Substitutions in a nanobody designed against a Rhodobacterales CSD protein

The binder covers a surface formed by a short helix, the neighbouring strands and loops, and the amino terminus of a cold-shock domain (CSD)-containing protein from Rhodobacterales. Exposed aliphatic side chains lie among charged and polar ones here. Every structure below is a prediction, and each verdict on binding is computed from those structures, not measured.

The target sequence is: MALEPARVKWFDKGKGFGFANVFGAADDVFIHAEVLRVSGLSDLMAGEAVALRIIAGRRGRMAVQVLPWDAATRTAA

The starting nanobody is: QVQLQESGGGLVQPGGSLRLSCAASGSTSGILATGWYRQPPGKQREWVATIIGEDLIFYADSVKGRFAISRDNAKNTVYLQMNDLKPEDTAVYYCNAITRLSQSWGQGTQVTVSS

The two are predicted to dock like this:
């Protein structure tokens, strides 16, 4: 399951979810707050670059892991 | 590193049930999410179900209401309870574990649903 580069569209900590856009794709990827928590994160900022592992759900794609982009590029080095 | 071993596959009649197990060993405290995937004969591998953290669960539409994913943390094992099995559920079933920096796949277990 590949890491996909994406940019955070928005994340609402109070609602417990947000969305990111995968670079080169038109669709949004759903991000649940629990996925952030298990990934070691508490929040995301609009415009932030991330790497996502993604599953395909009925209502679109969903993240199962979120990495800050710098963390993802360190594993590639 | 995490090693995964699937078990519980077999031959069942339509309408039957099976329970698959995915036993994890190694650095299991680093597992963030565990999922089930399947590859039907002559088809691409497809996502089935995922459990994230303690209780965030998602299912593919084709199995929702028939399959249930669960976890036993004491045994480092994730289960897939498959009920009301159909011939279309025939596939090799794989489990996948996601860690912070990598992922692991099991070798698969065959499920065959045939009259």
């Amino acid at each position: 399951m590949a890491l996909e580069p994406a940019r955070v569209k928005w994340f609402d900590k109070g609602k417990g979810f947000g969305f990111a856009n995968v670079f080169g794709a038109a669709d949004d990827v759903f991000i649940h707050a629990e996925v952030l928590r298990v990934s070691g994160l508490s929040d995301l900022m609009a415009g932030e670059a991330v790497a996502l592992r993604i599953i395909a759900g009925r209502r679109g794609r969903m993240a199962v892991q979120v990495l800050p982009w710098d963390a993802a590029t360190r594993t590639a080095a | 590193q995490v090693q995964l071993q699937e078990s519980g596959g077999g031959l069942v009649q339509p309408g039957g049930s099976l329970r698959l197990s995915c036993a994890a060993s190694g650095s299991t405290s680093g597992i963030l999410a565990t999922g089930w995937y399947r590859q039907p004969p002559g088809k691409q591998r497809e996502w089935v179900a995922t459990i994230i953290g303690e209780d965030l669960i998602f299912y593919a539409d084709s199995v929702k209401g028939r399959f249930a994913i669960s976890r036993d943390n004491a045994k480092n094992t994730v289960y897939l309870q498959m009920n009301d099995l159909k011939p279309e559920d025939t596939a090799v079933y794989y489990c996948n574990a996601i860690t912070r920096l990598s992922q692991s796949w099991g070798q698969g277990t065959q499920v065959t649903v045939s009259s």

Residues are numbered sequentially along each chain, without an antibody numbering scheme. All substitutions are in the binder, and each mutant is compared with the parent sequence, meaning the best design up to that point.

At the outset, the binder's CDR1 touches target Val38 on the helix. CDR2 spans the helix and the strands, covering target His32, Glu34, Val35, Val38, Ile55, Met62 and Val64. CDR3 lies mainly against target Met1, Arg53, Val64 and Gln65. The framework also takes part: binder Tyr37 meets target Met1, binder Trp47 rests on target Ile55 and Ala56, and binder Asp61 forms a salt bridge with target Arg58.

The L32N mutant, in CDR1, is predicted to bind better. Binder Leu32 offers only nonpolar contact with target Val38. Asparagine keeps that contact and adds a hydrogen bond to the Val38 backbone, which probably accounts for the gain, since an amide can satisfy a backbone group that leucine merely covers. Binder Leu101 loses its packing against target Thr75. L32N enters the parent sequence.

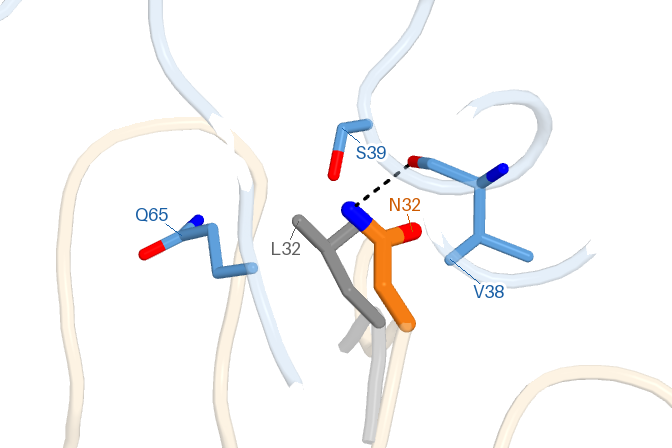
L32N beside target Val38, Ser39 and Gln65, with the old side chain in gray, the new one in orange and target residues in blue. These views use one predicted model apiece and draw its polar contacts as dashes; the text counts only contacts that most of the models share.

A33R, at the next CDR1 position, is predicted to bind far worse. Binder Ala33 only grazes target Val64, and with arginine there the nanobody has no reliable placement on the target. A likely reading is that the methyl group occupies a tight, nonpolar space unsuited to a long charged side chain. The parent keeps alanine.

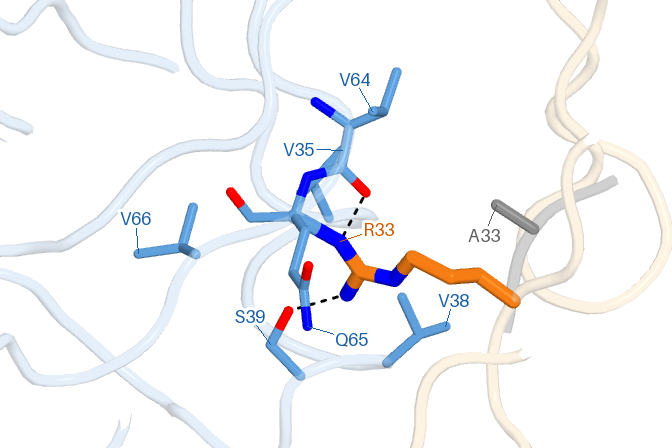
A33R with target Val35, Val38, Ser39, Val64, Gln65 and Val66.

In CDR2, G53L gives worse predicted binding and is dropped. Binder Gly53 lies just within reach of target Glu34, Arg37 and Val38, while the leucine mutant yields no dependable complex. Glycine may let the loop approach the helix closely, or allow a backbone conformation that other residues resist.

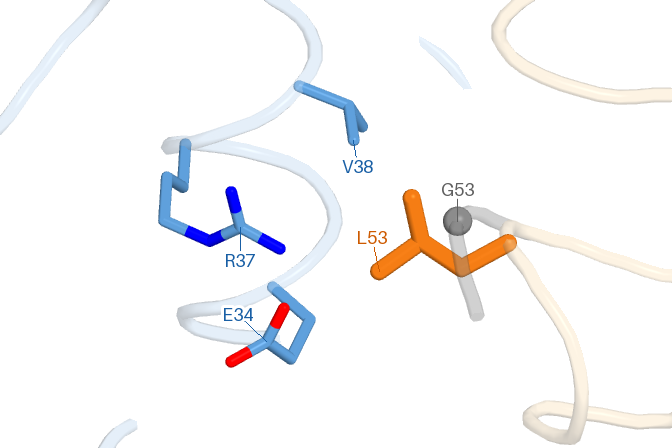
G53L next to target Glu34, Arg37 and Val38.

S102T, in CDR3, leaves predicted binding about the same. Binder Ser102 brushes target Arg53 and Gln65, and threonine brushes only Arg53. Neither makes a firm contact, so the extra methyl group seems to matter little. Serine stays.

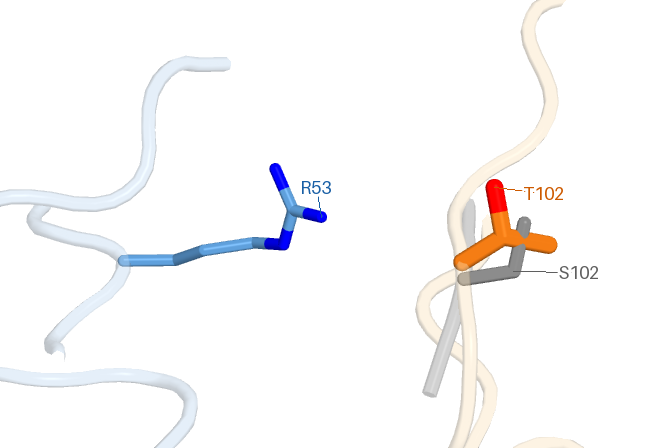
S102T near target Arg53.

With Q103W, also in CDR3, the nanobody is predicted to bind far worse. In the parent, binder Gln103 hydrogen bonds to the backbone of target Met1 and packs against Met1 and Arg53. The tryptophan mutant cannot be positioned with confidence. Its rigid indole may be unable to reproduce the amide's hydrogen bond and may crowd the target's amino terminus. Glutamine is retained.

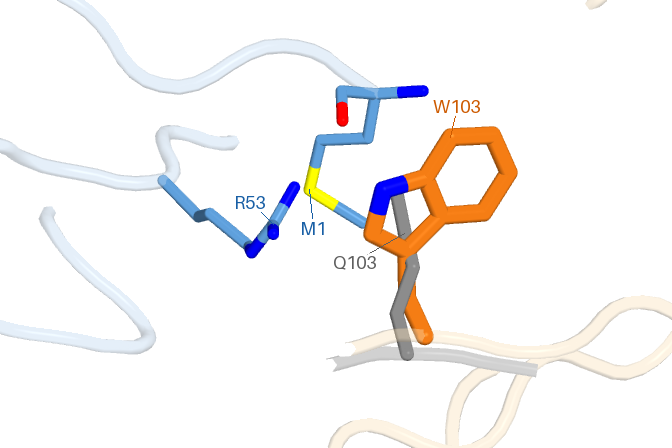
Q103W with target Met1 and Arg53.

The CDR3 mutant L101F is predicted to bind about as well as the parent. Binder Leu101 makes only glancing contact with target Arg53, Gln65, Leu67 and Thr75. Phenylalanine does pack against Thr75, but this contact near the end of the target chain brings no evident benefit. The substitution is not carried forward.

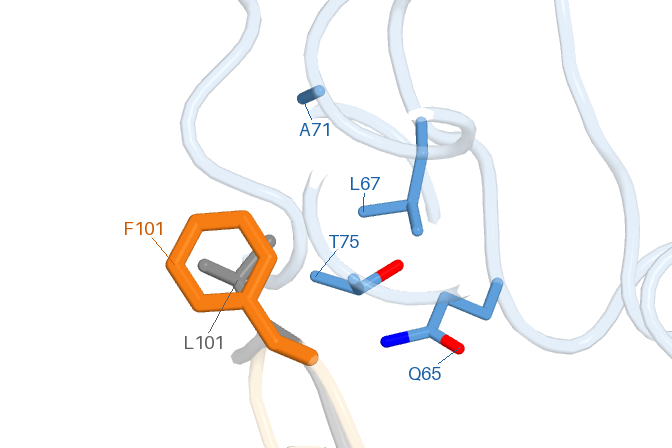
L101F with target Gln65, Leu67, Ala71 and Thr75.

Predicted binding is far worse for G53Y. Where the CDR2 glycine skims target Glu34, Arg37 and Val38, tyrosine leaves the binding arrangement uncertain. The penalty exceeds that of leucine, consistent with a site that has little room for a side chain. Binder Gly53 remains.

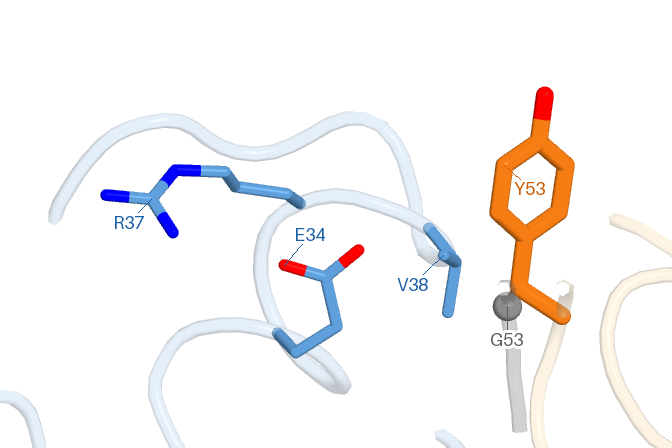
G53Y against target Glu34, Arg37 and Val38.

L56E, further along CDR2, is predicted to bind far worse. Binder Leu56 packs against target His32 and Glu34, and no trustworthy complex emerges with glutamate in its place. The substitution removes a hydrophobic surface and would bring a carboxylate near that of Glu34, so lost packing and charge repulsion are both plausible causes. The parent keeps leucine.

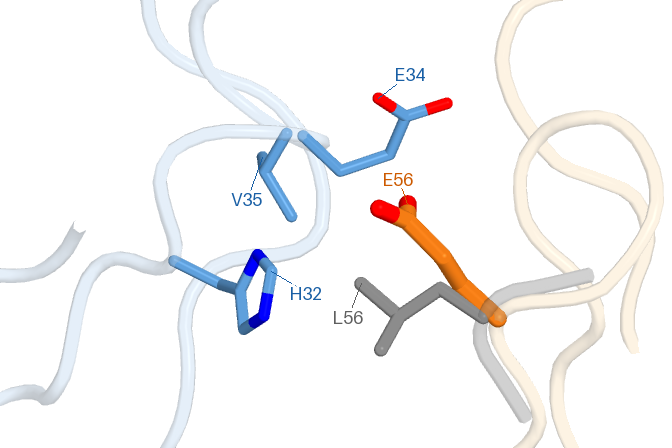
L56E laid onto the parent's pose, with target His32, Glu34 and Val35.

The triple mutant N32Q/D55V/I98L, with a substitution in each CDR, is predicted to bind better. Binder Gln32 preserves the packing and backbone hydrogen bond that asparagine makes with target Val38, and also reaches target Gln65 with a hydrogen bond. Binder Asp55 has no persistent contact, whereas Val55 packs against target Glu34, and the backbone of adjacent binder Glu54 now hydrogen bonds to Glu34 too. Removing a negative charge may help the loop settle against this acidic residue.

In CDR3 of the same mutant, binder Ile98 gives way to a leucine that keeps target Gln65 but exchanges Met1 and Val64 for Arg53. Binder Arg100 loses its backbone hydrogen bond to Gln65. This comparison cannot assign the gain to any one substitution, and all three pass into the parent sequence.

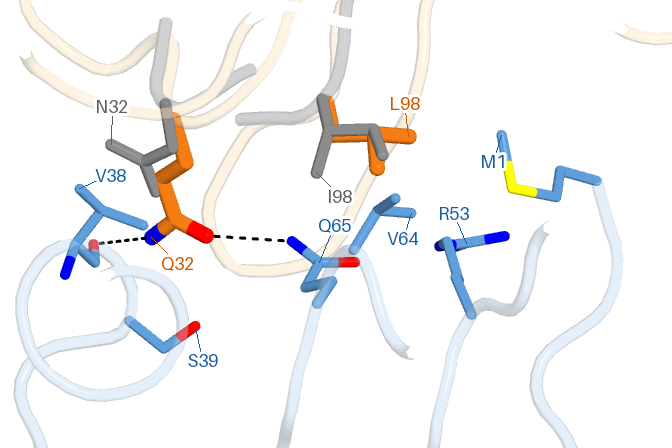
I98L and N32Q from the triple mutant, with target Met1, Val38, Ser39, Arg53, Val64 and Gln65.

A33L/L98Q/T99I, spanning CDR1 and CDR3, is predicted to bind far worse. In the parent, binder Ala33 sits close to target Val64, Leu98 packs against target Arg53 and Gln65, and the Thr99 backbone hydrogen bonds to Gln65. The mutant has no reliable binding geometry to compare. Crowding at position 33 would agree with A33R, but making position 98 polar or position 99 bulkier could also be responsible. None of these is kept.

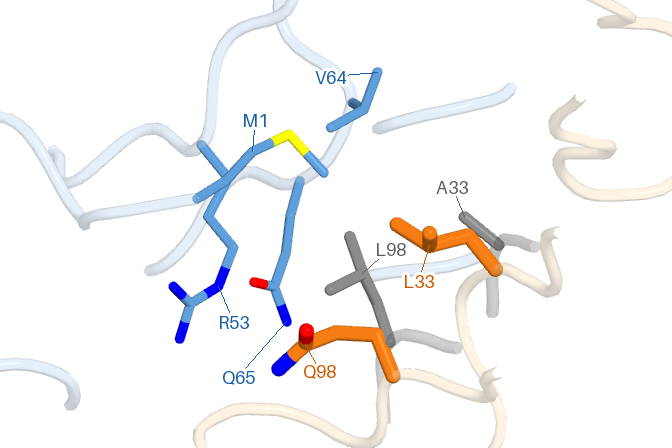
L98Q and A33L from the triple mutant, with target Met1, Arg53, Val64 and Gln65.

For Q32L/G53R/E54S, in CDR1 and CDR2, the prediction is far worse binding, and the position of the nanobody becomes uncertain. Leucine cannot make the side-chain hydrogen bonds from binder Gln32 to target Val38 and Gln65. Arginine replaces binder Gly53 close to the helix and its positively charged Arg37. Binder Glu54 engages target Glu34 through its backbone, which serine could in principle also do. Earlier mutants make the first two substitutions the likelier causes, though their shares are unknown. The parent is unchanged.

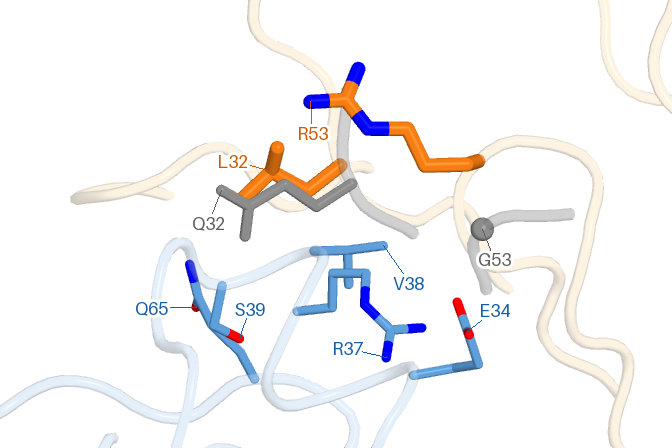
Q32L and G53R from the triple mutant, with target Glu34, Arg37, Val38, Ser39 and Gln65.

Reverting CDR1 with Q32N makes little difference to predicted binding. Asparagine gives up the hydrogen bond to target Gln65 but keeps the packing and backbone hydrogen bond at Val38, while binder Leu98 picks up contact with target Val64. The interaction with Val38, common to both amides, appears to be the important one. This also suggests that the gain in N32Q/D55V/I98L comes mainly from D55V, I98L or both. Gln32 stays in the parent.

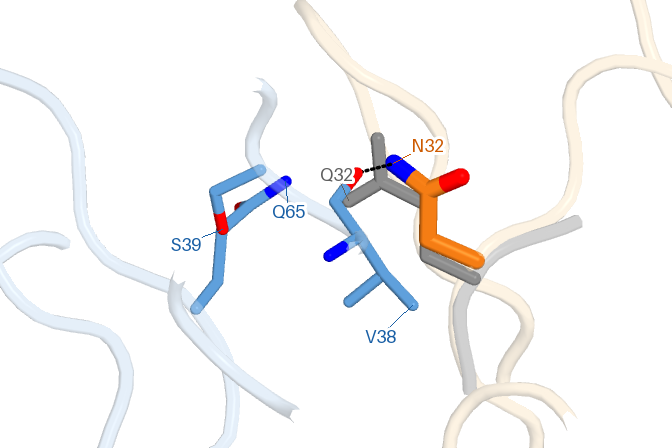
Q32N beside target Val38, Ser39 and Gln65.

F58Y, in CDR2, is predicted to bind better and becomes the parent sequence. Both aromatic rings pack against target Ile55 and Met62, and the added hydroxyl has no identified hydrogen-bond partner. The new contacts arise elsewhere: binder Thr50 packs against target Val64, and binder Asp61 hydrogen bonds to the backbone of target Arg58. Tyrosine may seat this side of the nanobody a little differently, but its own contacts do not explain the gain.

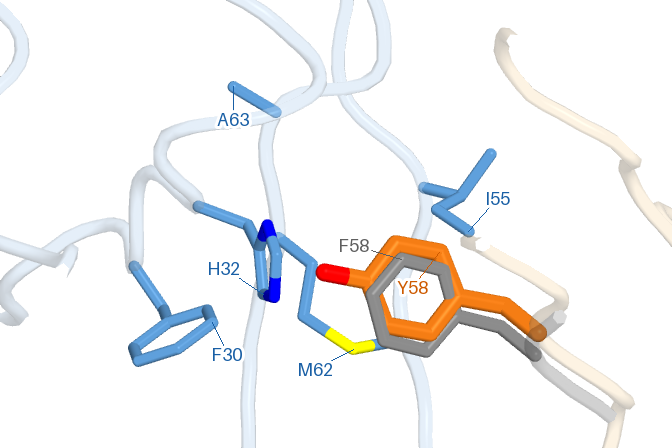
F58Y with target Phe30, His32, Ile55, Met62 and Ala63.

The CDR1 mutant A33E is predicted to bind far worse. Glutamate packs against target Val64, which alanine hardly reaches, yet binder Thr50 loses its contact with that valine and binder Asp61 loses its hydrogen bond to the target Arg58 backbone. Placing a carboxylate against a nonpolar side chain is probably costly. Since both charges fare badly here, as does the combination containing leucine, limited space may be the common problem. Alanine is retained.

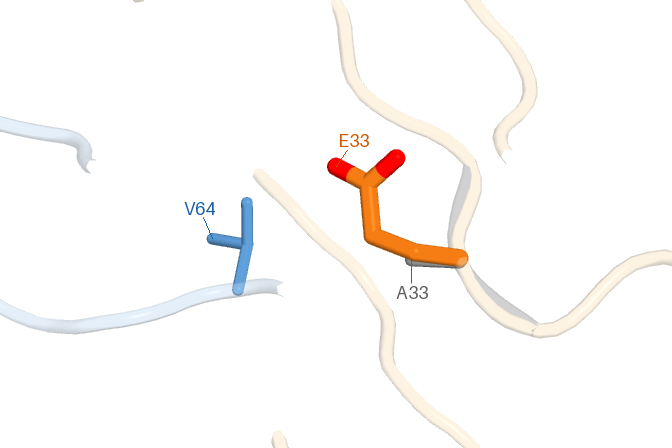
A33E against target Val64.

T50S/I52E/G53D, all within CDR2, gives far worse predicted binding, with no convincing placement on the target. In the parent, binder Thr50 touches target Val64, Ile52 fits against target Val35, Val38 and Val64, and Gly53 lies by the helix. The mutant trims a methyl group, puts a charge into the valine cluster and replaces the glycine with an acid near target Glu34. Each could contribute, and the set is discarded.

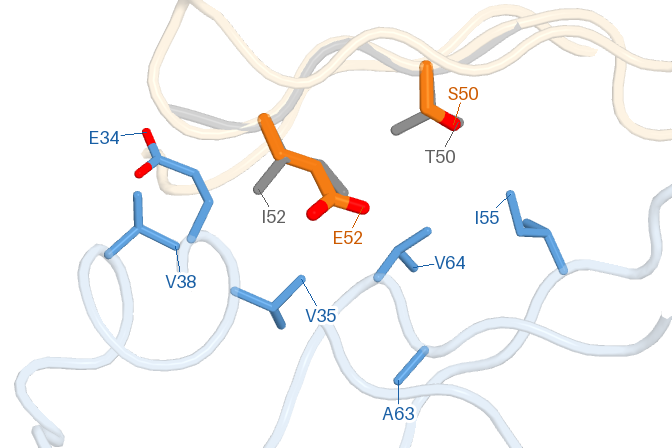
I52E and T50S from the triple mutant, laid onto the parent's pose, with target Glu34, Val35, Val38, Ile55, Ala63 and Val64.

Q103F, in CDR3, is predicted to bind worse. Phenylalanine packs against target Met1 and Arg53 but cannot make glutamine's hydrogen bond to the Met1 backbone. Binder Trp47 gains contact with target Met62, and binder Leu98 with target Val64, while the Thr50 packing and the Asp61 hydrogen bond to the Arg58 backbone disappear. Together with Q103W, this suggests that aromatic bulk does not make up for the amide. Gln103 remains.

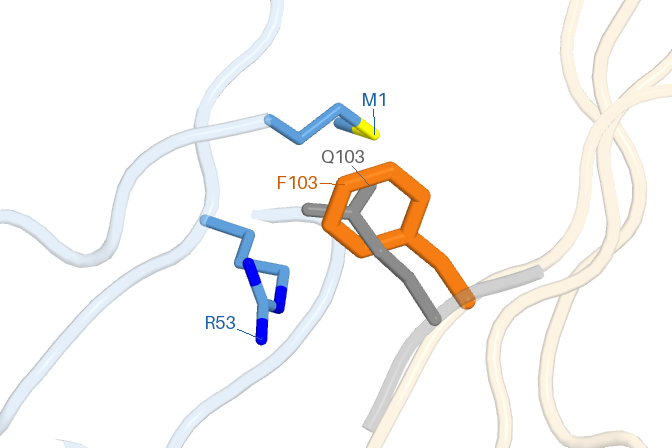
Q103F beside target Met1 and Arg53.

With Y58I, in CDR2, predicted binding is worse. Binder Tyr58 covers target Ile55 and Met62, whereas isoleucine holds only Met62. Binder Leu56 gains contact with Met62, but the Thr50 and Asp61 contacts that arrive with tyrosine are lost. A broad ring seems better able to span this patch than a short branched side chain. Tyrosine is kept.

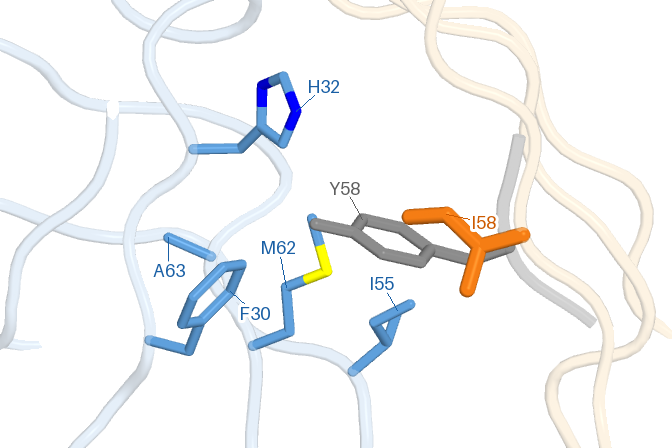
Y58I with target Phe30, His32, Ile55, Met62 and Ala63.

The best design overall is the parent produced by F58Y, which differs from the start by L32Q/D55V/F58Y/I98L. It is predicted to bind far better than the starting nanobody, although confidence in its modelled interface is only moderate.

Its sequence is: QVQLQESGGGLVQPGGSLRLSCAASGSTSGIQATGWYRQPPGKQREWVATIIGEVLIYYADSVKGRFAISRDNAKNTVYLQMNDLKPEDTAVYYCNALTRLSQSWGQGTQVTVSS

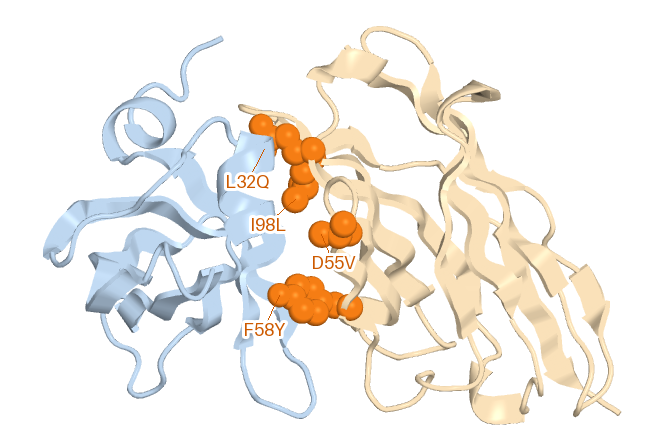
The whole final complex, with the target in pale blue, the binder in pale orange and the side chains that differ from the start as orange spheres.

Against this target, the predictions favor a nonpolar centre bordered by hydrogen bonds to the target's backbone. Binder Ile52 and Thr50 cover the target's valine cluster, while binder position 58 does best with an aromatic ring, preferably tyrosine, over target Ile55 and Met62. An amide suits binder position 32, where asparagine or glutamine reaches the target Val38 backbone, and glutamine suits position 103 beside target Met1. Around target His32 and Glu34, the favored design presents Leu56 and Val55, and against target Arg53 and Gln65 it presents Leu98, although Val55 and Leu98 are supported only jointly. Binder Trp47, Asp61 and the Thr99 backbone supply further contacts whose individual worth is untested.

The predictions argue against enlarging binder Ala33 or Gly53, putting an acid at position 56 and placing aromatic residues at position 103. Charge at position 52 also looks unfavorable, though it is tried only in combination. The modest changes tried at binder positions 101 and 102, on the edge of the interface, bring no predicted benefit.